Student: How does a binder grip a site where greasy side chains lie among acidic ones, beside a strand whose backbone offers hydrogen bonds? The target is TsaE, a tRNA threonylcarbamoyladenosine biosynthesis protein from Flavobacteriaceae.

Its sequence is: MSLTYELSEIDSIAMQLLSKVKSKTLLFYGEMGAGKTTLIKALVKALGAPDLVSSPTFSLVNEYQTSQGRIFHFDFYRIEDEAEALDMGIEDYLNTQDWKLIEWPQKIERLLDQDVQKLEVSVLENGLRKLKFC

The starting 75-residue minibinder is: PRPLTPEERRALEAFLRARPHGRKLAERLLREAGDDPEARRDLMDTFRRVAERRRALGPGGPDRYARRANDPRNR

The two are predicted to dock like this:
Amino acid sequence: MSLTYELSEIDSIAMQLLSKVKSKTLLFYGEMGAGKTTLIKALVKALGAPDLVSSPTFSLVNEYQTSQGRIFHFDFYRIEDEAEALDMGIEDYLNTQDWKLIEWPQKIERLLDQDVQKLEVSVLENGLRKLKFC
Amino acid sequence: PRPLTPEERRALEAFLRARPHGRKLAERLLREAGDDPEARRDLMDTFRRVAERRRALGPGGPDRYARRANDPRNR
């Protein structure tokens, strides 16, 4: 299944995504610049956190509080190996029922169980975005 | 799955000293590696690297890697 959209539609796409996923652990694949962080900002907003969300710059995870729980946004772009994710205690986050939004999951895929939703974000030739549910 | 060798048990124990809450994850990773010698060796090397990172960094907590973006205390 996939959705095609303009970036101006990102809030609607975030709501549609949330209605379709069956896991609270979302893995975001796609090239740099595909719009993964923009989509994650829209998801955090839709889940009830503040609008001003950025990728973690000097940390591997940002935590957001909502009235209904927590949201953890991971960015593993700079990770050297999965031992770093283990040292940060990723198991403590994975063992919760909170939302986990993970950018660049490639180096930590072994650490994840099967209860995940893989998502691929890409840019089409006409400039639209494509969100593929994998 | 085959029992851990003494060397493998030492690697697991070193990992768990560094990450006491990591037993469930470590046990799953061991089950997934199964009897594959290369997969087991790679996993034990990973456990050793985590233990070595803990020694080099000292008793650092998860707070080294995390920030509460909308916590009023961080505004």

Tutor: It has to cover the nonpolar surface while giving polar groups partners to replace the water they lose. Every structure and binding effect here is computed, not measured.

Student: What happens on changing binder arginine 17 to alanine and leucine 43 to valine?

Tutor: This mutant is predicted to bind more weakly, so the start remains the incumbent, our best design so far. Position 17, in helix 1, has no steady target contact either way, and position 43, in helix 3, only grazes target Arg110. The contacts don't explain the loss.

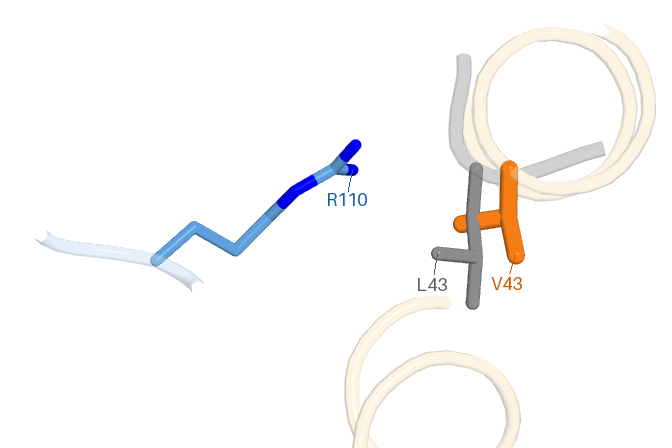
Leucine 43 to valine near target Arg110, with the old side chain gray, the new one orange and target residues blue. Only one of the repeated predictions is pictured each time, with dashes for its possible hydrogen bonds; some don't hold up in repeat predictions, and the text doesn't count them.

Student: And leucine 25 to phenylalanine, arginine 28 to aspartate and asparagine 70 to arginine?

Tutor: Together they are predicted to diminish binding greatly. In the incumbent, helix 2 rests Leu25 on target Glu91 and Leu111, while Arg28 hydrogen-bonds to the backbone of target Leu111 and Leu112. Loop residue Asn70 bonds to the backbone of target Gln65. Aspartate cannot donate arginine's hydrogen bonds, which may matter, but the mutant has no reliable pose to inspect.

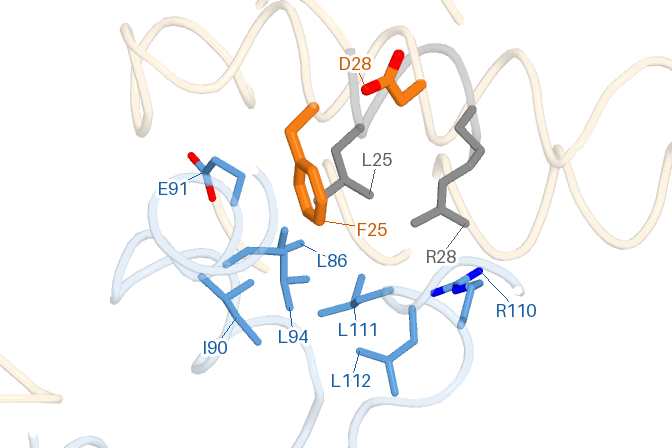
Leucine 25 to phenylalanine and arginine 28 to aspartate, near target Glu91, Leu111 and Leu112.

Student: What about leucine 25 to glutamate with arginine 28 to isoleucine?

Tutor: The pair underperforms badly in silico, and its placement is uncertain. Glutamate would bring negative charge toward target Glu91, and isoleucine would forfeit the bonds to the target backbone. Either could be responsible.

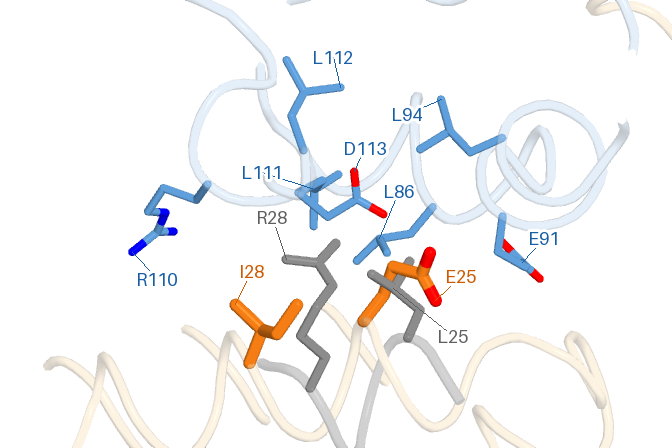
Leucine 25 to glutamate and arginine 28 to isoleucine, near target Glu91, Leu111 and Asp113.

Student: Histidine 21 to asparagine?

Tutor: That is predicted to boost binding, and the mutant becomes the incumbent. Both side chains hydrogen-bond from helix 2 to target Asp92. The smaller amide may fit more comfortably, though the unchanged contact leaves the reason open.

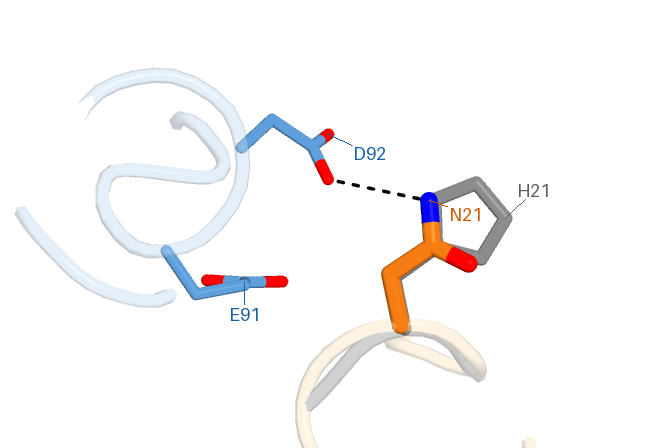
Histidine 21 to asparagine, beside target Glu91 and Asp92.

Student: Next door, how does glycine 22 to leucine fare?

Tutor: It is predicted to destabilize the complex severely. Gly22 just brushes target Glu91, and the leucine mutant cannot be placed with confidence, so its contacts offer no explanation.

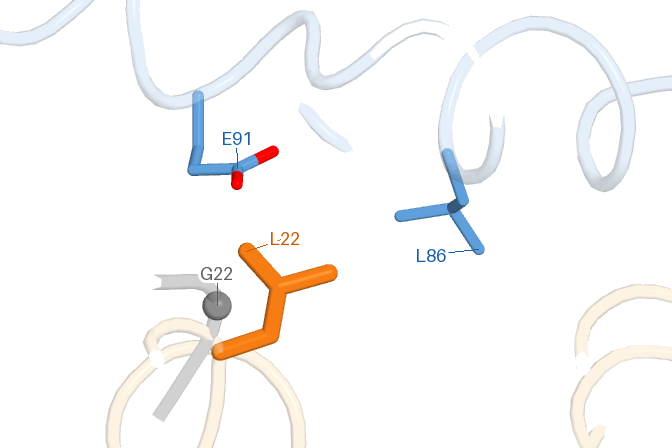
Glycine 22 to leucine, near target Leu86 and Glu91.

Student: Suppose glycine 22 to leucine comes with proline 62 to arginine and asparagine 70 to glutamine.

Tutor: This mutant is predicted to bind far more weakly than the incumbent, again without a dependable pose. Beforehand, Pro62 in helix 4 has no lasting target contact and Asn70 only skims target Glu63, so no obvious anchor is removed.

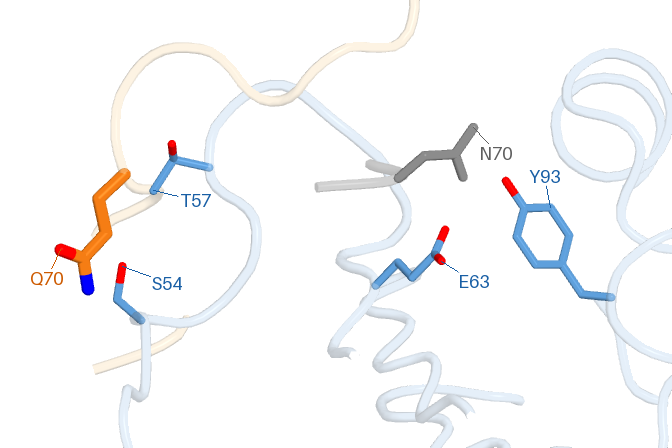
Asparagine 70 to glutamine, with the mutant laid onto the earlier design's pose, near target Ser54, Thr57, Glu63 and Tyr93.

Student: What does threonine 46 to methionine do?

Tutor: It underperforms in silico. Thr46, in helix 3, sits against target Ala83, whereas the longer methionine reaches target Glu82 and Leu86. Binder Leu29 also loses target Leu111, so the extra reach may disturb packing elsewhere.

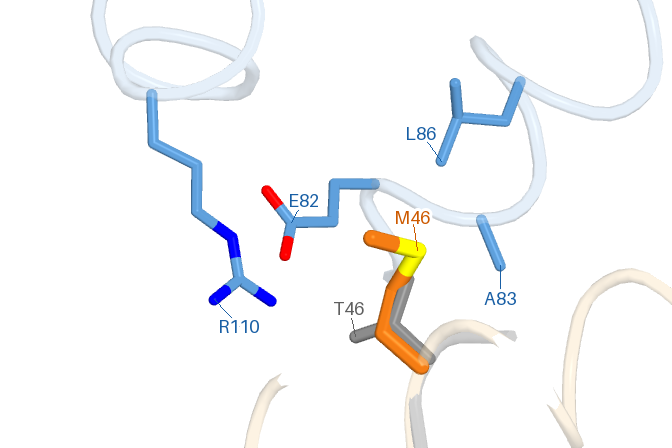
Threonine 46 to methionine, among target Glu82, Ala83, Leu86 and Arg110.

Student: And leucine 43 to aspartate?

Tutor: Binding is predicted to diminish sharply. A glancing contact with target Arg110 becomes a salt bridge, but binder Asp42 loses its own bridge to that arginine, and Leu29 comes off target Leu111. The new ion pair seems to displace an existing one rather than add to it.

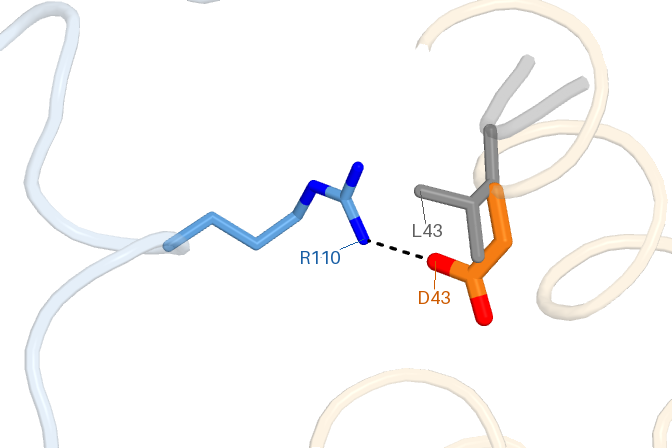
Leucine 43 to aspartate, beside target Arg110.

Student: How about glycine 22 to leucine, leucine 43 to isoleucine and proline 62 to arginine?

Tutor: This mutant is predicted to bind more tightly, and all three substitutions are carried forward. Leu22 now lies against target Glu91, while Ile43 still only grazes target Arg110. Arg62 covers target Met88 and Gly89 and forms a salt bridge with Asp92, using both its hydrocarbon stem and its charged tip. Binder Asn21 gains a hydrogen bond to target Asn95, although Phe15 leaves target Leu86 and Arg19 loses its bridges to target Glu91 and Asp92.

Leu22 and Arg62 also appear in the much poorer mutant carrying Gln70, so their effect seems to depend on context, and no single substitution earns the credit.

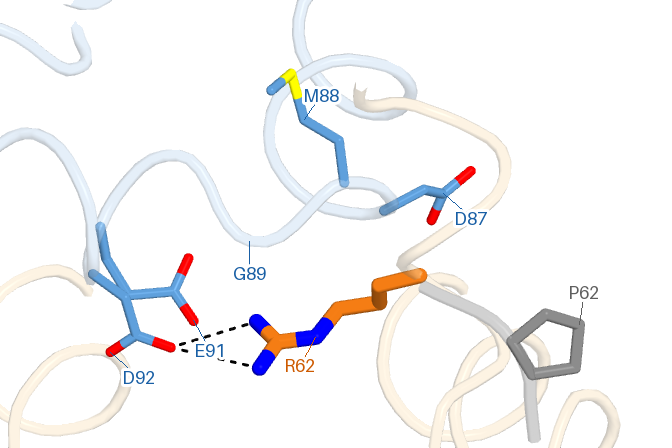
Proline 62 to arginine, with the old binder laid onto the new pose, near target Met88, Gly89 and Asp92.

Student: From there, isoleucine 43 to glutamine and phenylalanine 47 to tryptophan?

Tutor: They are predicted to destabilize the complex greatly, leaving no trustworthy pose. Ile43 hardly meets the target, but Phe47 rests on target Leu86. A bulkier ring might crowd that spot, though glutamine could also unsettle helix 3's packing.

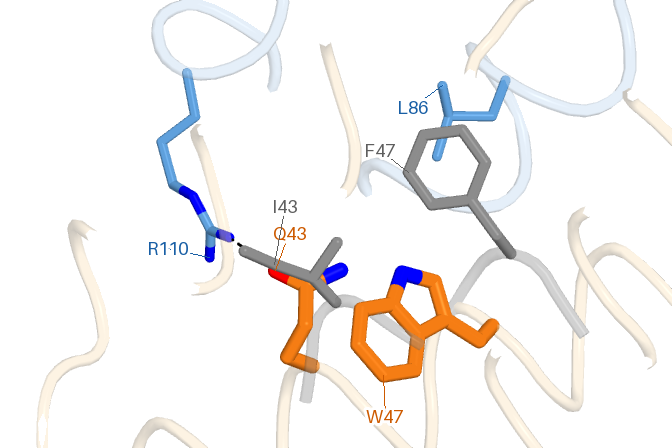
Isoleucine 43 to glutamine and phenylalanine 47 to tryptophan, near target Leu86 and Arg110.

Student: What of arginine 28 to isoleucine, arginine 54 to threonine and arginine 62 to aspartate?

Tutor: The mutant is predicted to bind much more weakly, and its position is unresolved. In the incumbent, Arg28 and Arg54 bond to the backbone of target Leu111 and Leu86 respectively, while Arg54 and Arg62 pair with target Glu91 and Asp92. Removing these arginines and adding an acid probably spoils the match to an acidic surface.

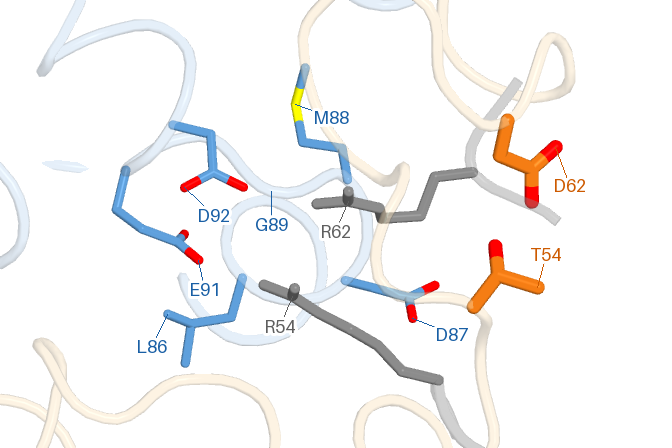
Arginine 62 to aspartate and arginine 54 to threonine, near target Leu86, Glu91 and Asp92.

Student: Phenylalanine 47 to leucine with valine 50 to histidine?

Tutor: In silico, that underperforms by a wide margin. Leu47 scarcely reaches target Leu86. His50 keeps valine's contact with that leucine but trades target Ala83 for a hydrogen bond to target Asp87, and binder Arg54 loses its hold on target Leu86 and Glu91. The new polar contacts apparently cannot repay those losses.

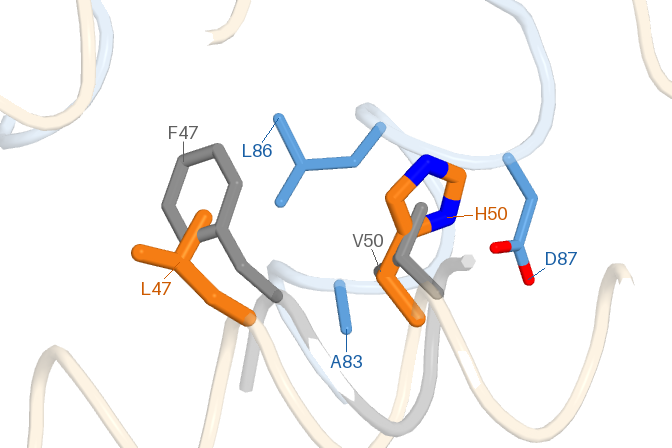
Valine 50 to histidine and phenylalanine 47 to leucine, near target Ala83, Leu86 and Asp87.

Student: And arginine 19 to asparagine with glycine 61 to tyrosine?

Tutor: This pair is predicted to stabilize the complex, giving a new incumbent. Loop position 19 has no steady target contact before or after. In helix 4, Tyr61 lies over target Met88 and Gly89, where glycine offers no steady contact. That added packing is a plausible cause, though the substitutions are not separated.

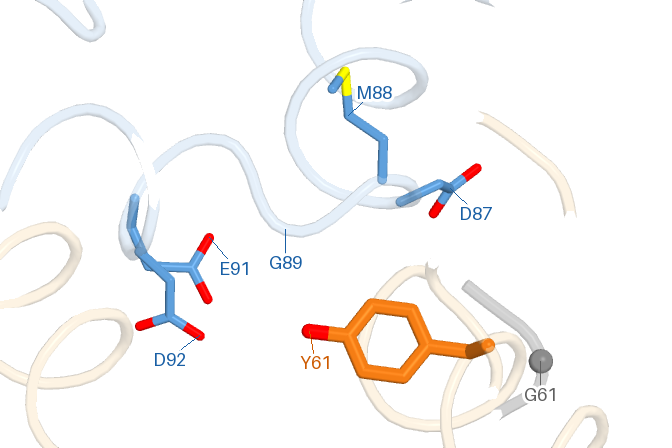
Glycine 61 to tyrosine, near target Met88, Gly89 and Asp92.

Student: What if we return tyrosine 61 to glycine and change tyrosine 65 to tryptophan?

Tutor: That is predicted to diminish binding. Trp65 preserves tyrosine's backbone bonds to target Leu60 and Val61 and its packing against target Leu60, Asp87 and Met88. Position 61 loses its contacts, which fits a useful role for its ring, although tryptophan may carry its own cost.

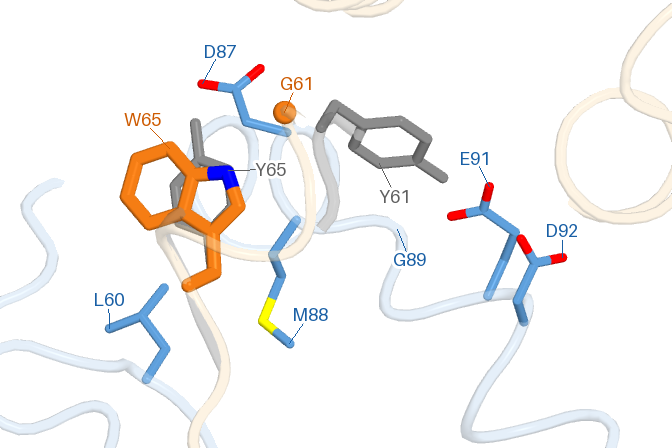
Tyrosine 65 to tryptophan and tyrosine 61 to glycine, near target Leu60, Met88 and Gly89.

Student: How does threonine 46 to methionine do alongside alanine 66 to threonine?

Tutor: Predicted binding is essentially unchanged, so the incumbent stays. Met46 now keeps target Ala83 while adding Glu82 and Leu86. In the binder's strand, Thr66 replaces alanine's faint contacts with packing against target Val61 and a hydrogen bond to target Tyr93. However, binder Tyr65 loses its backbone bond to target Leu60, so gains and losses may cancel.

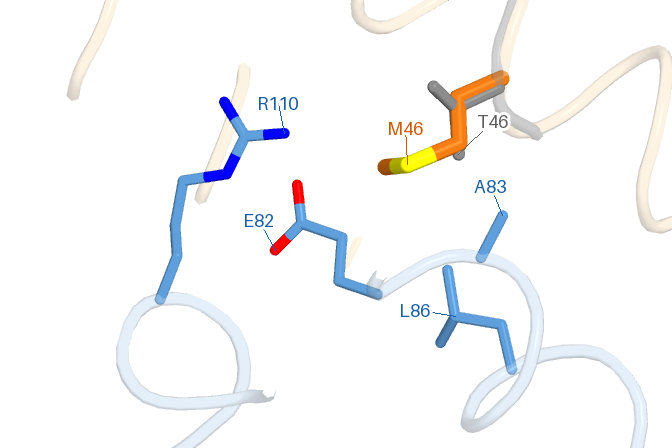
Threonine 46 to methionine, near target Glu82, Ala83 and Leu86.

Student: Isoleucine 43 to glutamate with tyrosine 61 to phenylalanine?

Tutor: The mutant performs about the same in silico and is not kept. Phe61 covers target Met88 and Gly89 as tyrosine does, suggesting that the hydroxyl is dispensable. Glu43 gains a bridge to target Arg110, perhaps offset by repulsion from target Glu82 and by binder Thr46 and Val50 leaving target Ala83.

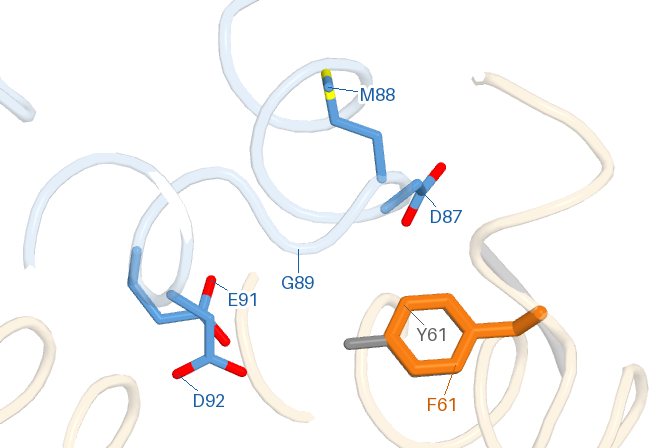
Tyrosine 61 to phenylalanine, near target Met88 and Gly89.

Student: Which design is best overall?

Tutor: The one carrying Asn19, Asn21, Leu22, Ile43, Tyr61 and Arg62. It is predicted to bind far more tightly than the start, with a confidently modelled interface.

Its sequence is: PRPLTPEERRALEAFLRANPNLRKLAERLLREAGDDPEARRDIMDTFRRVAERRRALGPGYRDRYARRANDPRNR

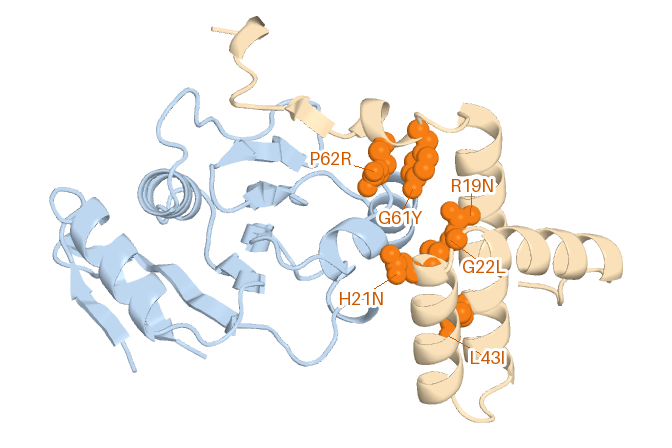
The whole final complex, with the target pale blue, the binder pale orange and side chains that differ from the start as orange spheres.

Student: So what does this target want from a binder?

Tutor: The predictions favor nonpolar packing bordered by hydrogen-bond donors and positive charge. Binder Thr46, Phe47 and Val50 cover target Ala83 and Leu86, while binder Leu22, Leu25 and Leu29 meet target Glu91, Leu111 and Arg110. An aromatic ring at 61 joins Arg62 and Tyr65 around target Met88.

Among polar contacts, they favor a small amide at 21 for target Asp92 and Asn95, arginine at 28 for the backbone around target Leu111, and arginines at 53 and 54 for target Asp87 and Glu91. Binder residues 65, 67 and 69 pair backbone to backbone with target Leu60, Val61 and Glu63.

They disfavor aspartate at 43, and combinations that strip the arginines at 28, 54 and 62, replace Leu25 or resize Phe47. A new salt bridge or hydrogen bond is best judged by what it displaces, and a substitution by the others that accompany it.